# A two-helix minibinder against ribosomal RNA methyltransferase H

This site asks a binder to cover exposed hydrophobic side chains while accommodating the charged ones among them: a tryptophan and several leucines share a long surface with arginines and a glutamate. The target is ribosomal RNA large subunit methyltransferase H from Gammaproteobacteria, and the binder is a 65-residue pair of helices joined by a loop. Structures and binding outcomes alike are computed from interface models, not measured.

Target: MKLKIIAVGKRMPDWVDAAVADFCRRFSKGLNLQVQEVATASRSRSDDASVYATVEGRAILSRIRDPDWVVALEIGGTAMSTRQLARWLDKRISAARNVVFVIGGPDGLSGEVLQRADEQWSLSTLTLPHGLARVVVAEALYRANSLRLGHPYHRA

Starting binder: DAEELLKALEAMLSKDLDSVLAMLEKAKERGELSEEEYEIIVNIIEERYAEDFEEFEEELEAAEQ

Predicted complex (target, then binder):
């Protein structure tokens, strides 16, 4: 099963790329995490924020396949503990569907992306710069996978 | 046994937290992460880890009985 993060924003600081790559490398052979970047829409041409989100949204949707389980990362979404995320991962693995997490640009996610999403999560009540959210998401997924693999839960 | 596995998992999480905080501190010192961004990220990460440690302590207490 593949976990994919589609994040708006290219040309991240070196520490962001290094952190994300490090978390991705920690995943086991049977489960892997990868990140795909989408270019931020040019803000200098338009005076309507929804145009930027729409352009970015269409680029996101072009990387999603029909059977993919899509999770939108949105401030109004469901808060998830590490333990809830670990149990959620087990459910997704049993369903044998690839999972795609989507992180919007400065203007958020388009209506089209939100309508495609199967779930909407919030990682925090605080607003993160969009380039940094991918670090938090990758770390949270690594930790949840570590929990589910190392936990003695019902194995006895 | 379950208690040993829970303790090992807790130790791993503590080491992971230290590693993440060190990475963020270094990025701030290099000017790649602003003080405001640093505080936001650290707050989010520390709160999530604190929840995890609290749950592990409860599980360890239950396992010892």
């Amino acid at each position: 099963m593949k976990l994919k993060i589609i994040a708006v924003g290219k040309r991240m600081p070196d520490w962001v790329d290094a952190a994300v790559a490090d978390f991705c490398r920690r995943f086991s052979k049977g489960l892997n995490l990868q990140v795909q970047e989408v270019a931020t829409a040019s803000r200098s041409r338009s005076d309507d924020a929804s145009v930027y989100a729409t352009v970015e949204g269409r680029a996101i949707l072009s990387r999603i396949r029909d059977p993919d389980w899509v999770v939108a990362l949105e401030i109004g979404g469901t808060a998830m503990s590490t333990r809830q995320l670990a149990r959620w991962l087990d459910k997704r693995i049993s369903a044998a569907r690839n999972v795609v997490f989507v992180i919007g640009g400065p203007d958020g996610l388009s209506g089209e992306v939100l309508q495609r999403a199967d779930e909407q999560w919030s990682l925090s009540t605080l607003t993160l710069p969009h380039g940094l959210a991918r670090v938090v998401v990758a770390e949270a997924l690594y930790r949840a996978n570590s929990l589910r693999l190392g936990h003695p839960y019902h194995r006895a | 046994d379950a208690e040993e596995l829970l303790k090992a998992l807790e130790a791993m999480l503590s080491k992971d937290l230290d590693s993440v905080l060190a990475m963020l501190e270094k990025a701030k010192e290099r000017g790649e992460l602003s003080e405001e961004e640093y505080e936001i990220i650290v707050n989010i990460i520390e709160e999530r880890y604190a929840e995890d440690f609290e749950e592990f302590e409860e599980e360890l207490e239950a396992a010892e009985q």

Each trial mutates the incumbent, the best design so far. Residues numbered above 65 are the target's; lower numbers are the binder's unless marked otherwise.

## The central seam and its flanks

Trial 1, L9I/I44S/Y49K, is expected to be a much weaker binder than the start. In the incumbent, Leu9 rests on the target's Leu147 and His151, Ile44 covers Leu126 and Leu128, and Tyr49 hydrogen-bonds to Glu139 while lying against Arg143. The variant has no reliable pose. Serine's small size and the loss of the tyrosine ring are both plausible causes.

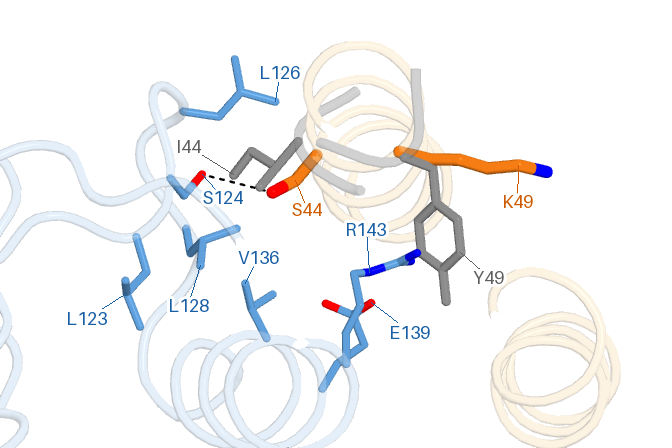
I44S and Y49K near target Leu126, Leu128, Glu139 and Arg143, with old side chains gray, new ones orange and target residues blue. These views use one predicted model apiece and draw its polar contacts as dashes; the description keeps to bonds found in a majority of the models.

V20K/L33E/R48D, in trial 2, is also expected to bind far more weakly. Val20 grazes the target's Phe23, loop residue Leu33 leans on the target's Trp15, and Arg48 hydrogen-bonds to the Met80 backbone. The new contacts cannot be modeled with confidence, but putting charges at the two nonpolar positions may be costly.

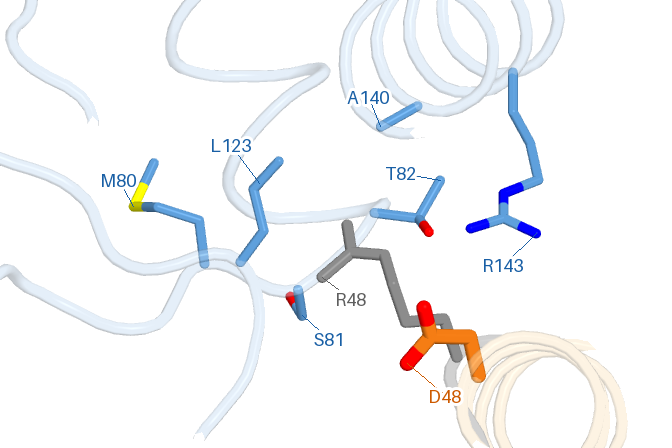
R48D laid onto the earlier design's pose, near target Met80 and Arg143.

In trial 3, E37W/R48E/E59H gives another much weaker predicted binder. It replaces Glu37, which sits against Pro129 and Leu132, along with Arg48 and Glu59, the salt-bridge partner of Arg83. With no dependable pose, the effects of added bulk and altered charge cannot be separated. The starting design remains the incumbent.

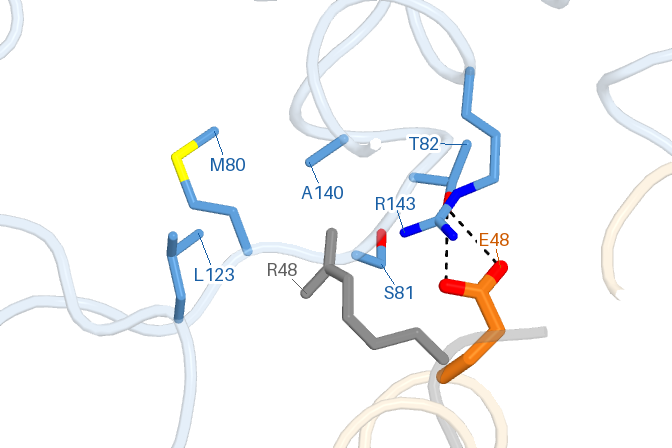
R48E near target Met80, Thr82 and Arg143.

## Helix 1 and the arginine-rich rim

Trial 4 introduces D16M/L24Y/E55D, which is expected to be a stronger binder and becomes the incumbent. Asp16 had a salt bridge to the target's Arg26 and a hydrogen bond to Tyr142; Met16 instead lies against Tyr142 and Arg143. Its flexible, nonpolar chain may suit the ring and the arginine's aliphatic stem. Tyr24 keeps the contact with the target's Trp15, and Asp55 still pairs with Arg83.

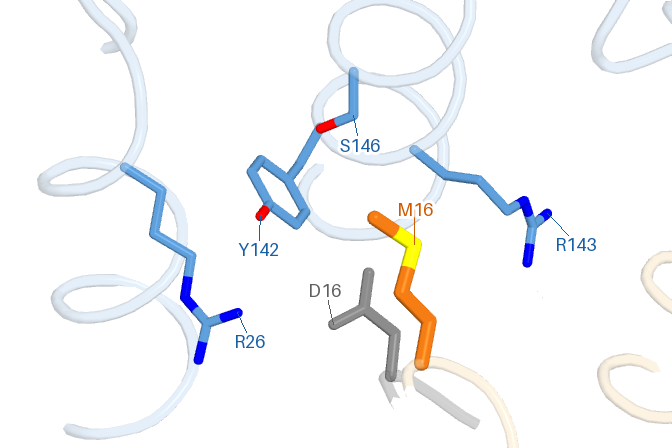
D16M among target Arg26, Tyr142, Arg143 and Ser146.

With L5E/E37D/E54A, trial 5 is expected to bind more strongly again, and all three mutations carry forward. Glu5 stays on Pro152 but loses leucine's packing against Arg155, Asp37 stays on Pro129, and position 54 has no steady contact. An acid near Arg155 could be favorable, though these contacts do not clearly explain the gain.

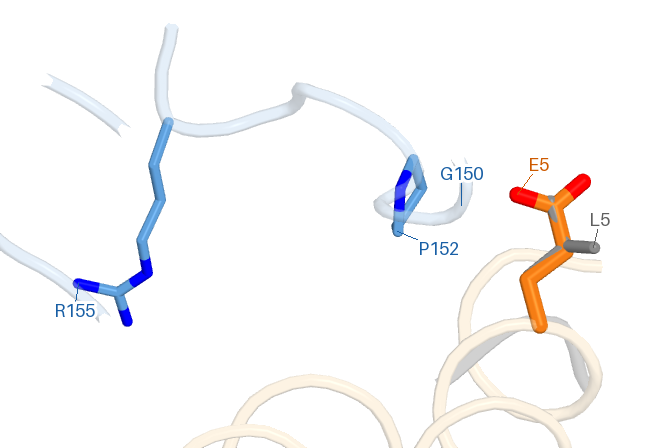
L5E beside target Pro152 and Arg155.

Trial 6, L13F/S19D/E59D, is expected to be a stronger binder and takes over as incumbent. Phe13 keeps leucine's contacts with Arg143 and Leu147 and also reaches Thr82, suggesting that the ring fills this space better. Asp59 preserves the bonds to Arg83 and His151, while position 19 stays clear of the target.

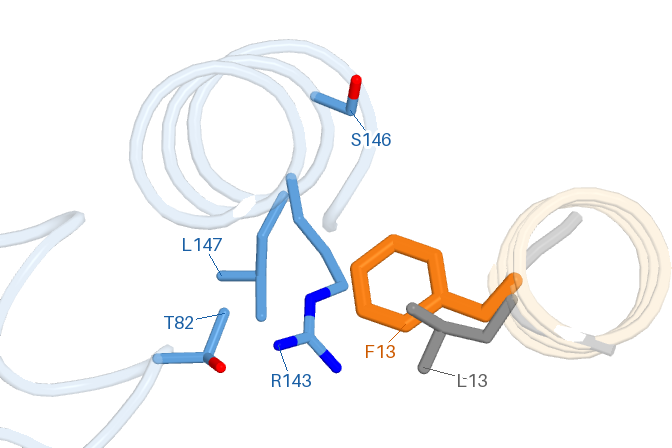
L13F with target Thr82, Arg143 and Leu147.

## The hydrophobic patch and the polar center

L33F/I41L/I45Q is expected to make trial 7 a weaker binder. Phe33 adds Leu132 to its contact with the target's Trp15, Leu41 shifts from Val136 to Pro129 and Leu132, and Gln45, like the isoleucine before it, only brushes the target. Crowding around Leu132 or a polar group near Val136 might be responsible.

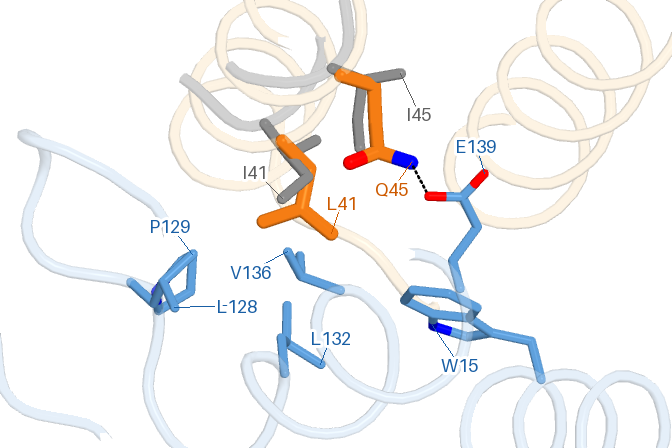
I41L and I45Q near target Pro129, Leu132, Val136 and Glu139.

Weaker binding is also predicted for trial 8, F13W/M23I/I41Y. Trp13 trades Thr82 for Ser146, and Ile23 keeps the target's Trp15 but loses the target's Ala19. Tyr41 spreads from Val136 onto Leu128, Pro129 and Leu132. Nearby, Leu9 comes off Leu147, so the larger rings may disturb the fit despite their reach.

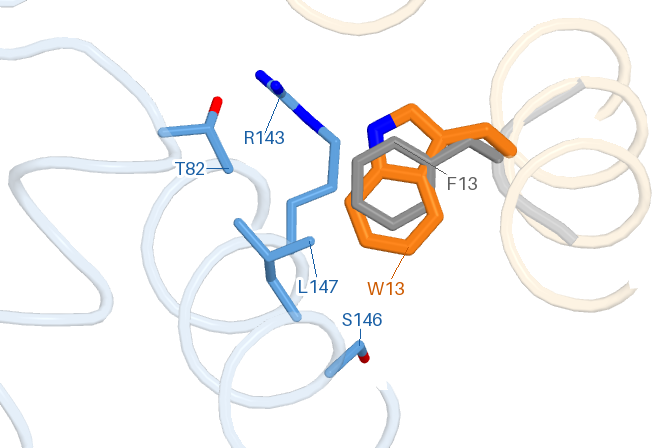
F13W with target Thr82, Arg143, Ser146 and Leu147.

Trial 9 tests I44R/Y49F/D52Y and is expected to be a far weaker binder. It puts a charge where Ile44 covers leucines, deletes the Tyr49 hydroxyl that bonds to Glu139, and removes the Asp52 carboxylate that engages Thr82 and Arg143. No convincing pose emerges, and any of these could contribute.

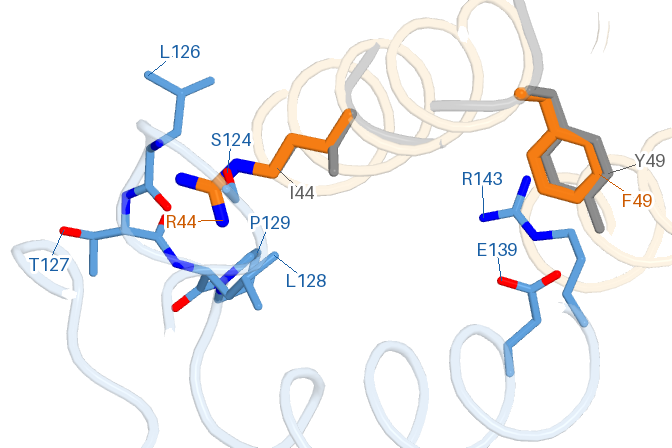
I44R and Y49F laid onto the earlier design's pose, near target Leu126, Leu128, Glu139 and Arg143.

For trial 10, L6N/I41F/I45L, the expectation is again a much weaker binder. Asn6 gives up leucine's hold on His151 and Pro152, and Ala2 also leaves the target. Phe41 extends from Val136 to Leu132, Val135 and the target's Trp15, while Leu45 settles on Glu139. The extra packing apparently fails to offset the loosened start of helix 1, or is itself a poor fit.

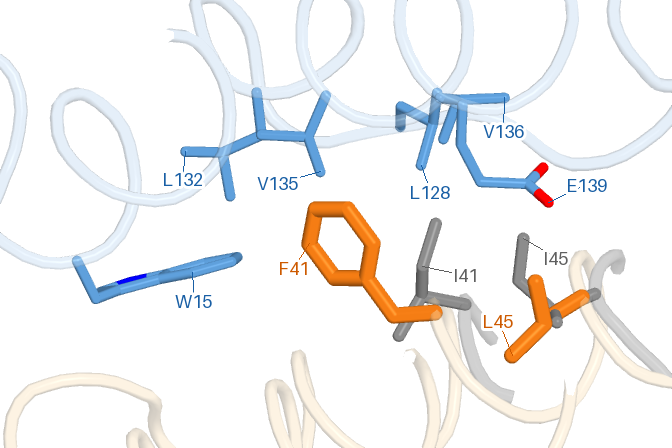
I41F and I45L near target Trp15, Leu132, Val135, Val136 and Glu139.

E5K/L9F/Y49Q, in trial 11, is expected to be a weaker binder. Lys5 forfeits the salt bridge that Glu5 makes with Arg155 in the incumbent. Phe9 keeps leucine's contacts and adds Ser146. Gln49 hydrogen-bonds to Arg143 but loses Glu139, consistent with a need for tyrosine here, although no trial changes it alone.

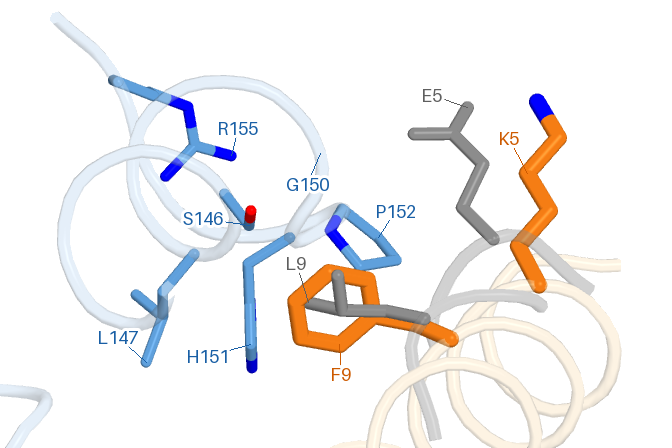
L9F and E5K near target Leu147, His151, Pro152 and Arg155.

Trial 12, D37E/I41L/R48D, is expected to be a stronger binder and becomes the incumbent. Arg48 had bonded to the Met80 and Leu123 backbones, but sat close to the like-charged Arg143; Asp48 forms a salt bridge with that arginine. Restored Glu37 reaches Leu132 as well as Pro129, and Leu41 moves from Val136 to the target's Trp15. Turning repulsion into attraction is a plausible source of the gain. R48D and I41L each appeared in an earlier losing trial, so a combination's failure need not condemn every mutation in it.

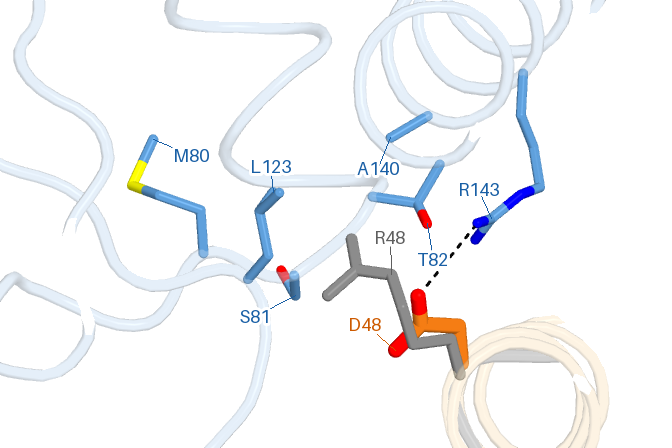
R48D near target Met80, Leu123 and Arg143.

## Around the edges of the interface

V20T/E37D/A50G leaves trial 13 an about equally strong predicted binder, and the incumbent stays. Thr20 skims the target's Phe23 and Glu139 as valine did, Asp37 retains Pro129 and Leu132, and position 50 has no steady contact. Either acid seems acceptable at 37.

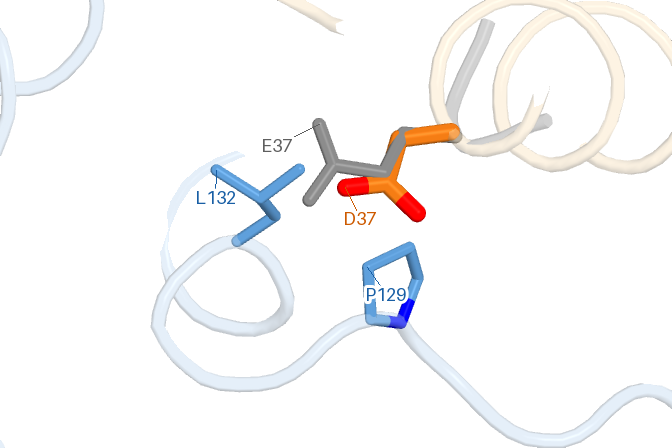
E37D beside target Pro129 and Leu132.

Trial 14, K15Y/V20T/F56D, is expected to be a far weaker binder. Position 15 stays off the target and position 20 remains marginal. Phe56 only grazed His151, whereas Asp56 gains a salt bridge to Arg83, yet Ala2 loses Pro152 and Tyr153, and Glu5 loses Arg155. Since V20T was just tolerated, suspicion falls on the other two; Phe56 may brace the binder's own helices.

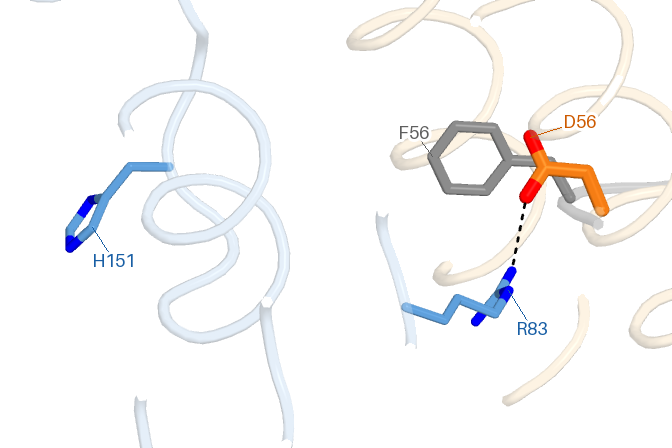
F56D near target Arg83 and His151.

No real change in binding is expected from V20T/V42A/E46R in trial 15, which is not kept. Thr20 again makes only glancing contact, and positions 42 and 46 make no lasting contact before or after. The salt bridge from Glu5 to Arg155 disappears without evident cost.

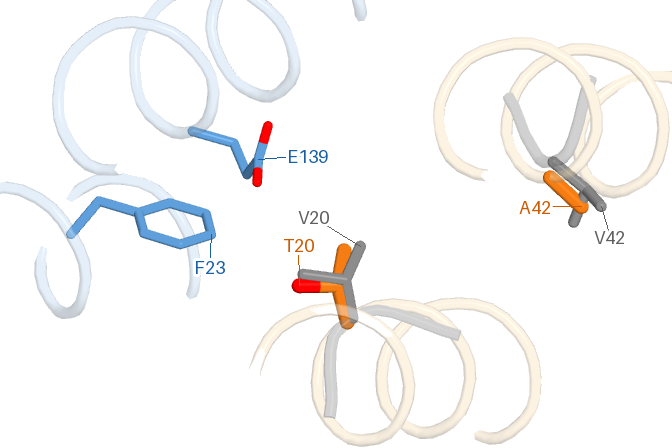
V20T and V42A with target Phe23 and Glu139.

Trial 16, A8G/E37D/D52A, is expected to bind about as well as the incumbent, which remains. Position 8 is off the interface and Asp37 keeps its contacts. Ala52 loses the hydrogen bond to Thr82 and the salt bridge to Arg143. Compensation may come from Asp48, now packed against Arg143, and Glu51, newly bonded to the Thr82 backbone.

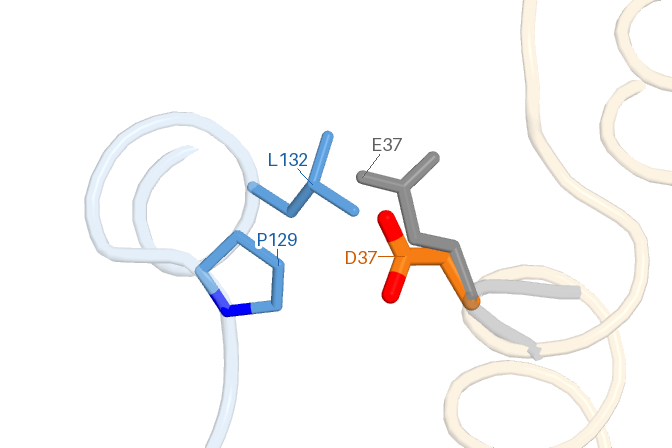
E37D next to target Pro129 and Leu132.

A2E/E5L/I40M makes trial 17 a comparable predicted binder and is not adopted. Glu2 adds a hydrogen bond to Tyr153, Leu5 keeps Pro152 but drops the Arg155 salt bridge, and Met40 settles onto Thr127 and Leu128, which isoleucine hardly reached. These changes may be minor or may cancel.

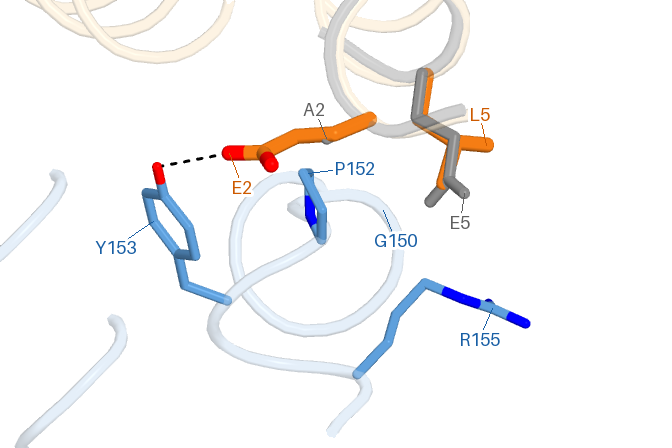
A2E and E5L near target Pro152, Tyr153 and Arg155.

## What the target wants

The best design comes from trial 12. It carries L5E/L13F/D16M/S19D/L24Y/I41L/R48D/E54A/E55D/E59D, has a confidently modeled interface, and is expected to be a much stronger binder than the start.

Final binder: DAEEELKALEAMFSKMLDDVLAMYEKAKERGELSEEEYEILVNIIEEDYAEDFADFEEDLEAAEQ

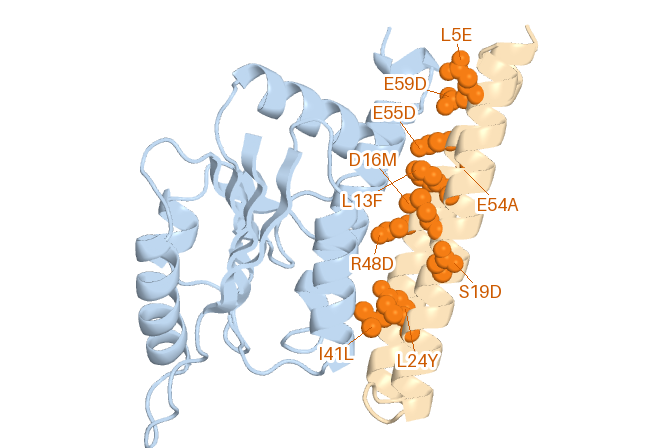
The final complex, with the target pale blue, the binder pale orange and side chains that differ from the start as orange spheres.

Because mutations came in groups, preferences at single positions are inferences. The predictions favor a nonpolar face on helix 1: leucines at 6 and 9 against the target's Leu147, His151 and Pro152, phenylalanine at 13, and methionine at 16 against Tyr142 and Arg143. Tyr24, Ala27, Leu33 and Leu41 surround the target's Trp15, and Ile44 covers Leu128.

On helix 2, they favor tyrosine at 49 for Glu139, aspartate at 48 facing Arg143, and acids at 55 and 59 beside Arg83. The salt bridges from positions 5 and 52 appear dispensable in the final design, and conservative swaps at 20 and 37 are tolerated.

The predictions argue against polar or charged replacements at 6, 33, 44 and 56, aromatic rings at 41, tryptophan at 13, and giving up Tyr49. A new contact seems to help little when it comes with lost packing elsewhere.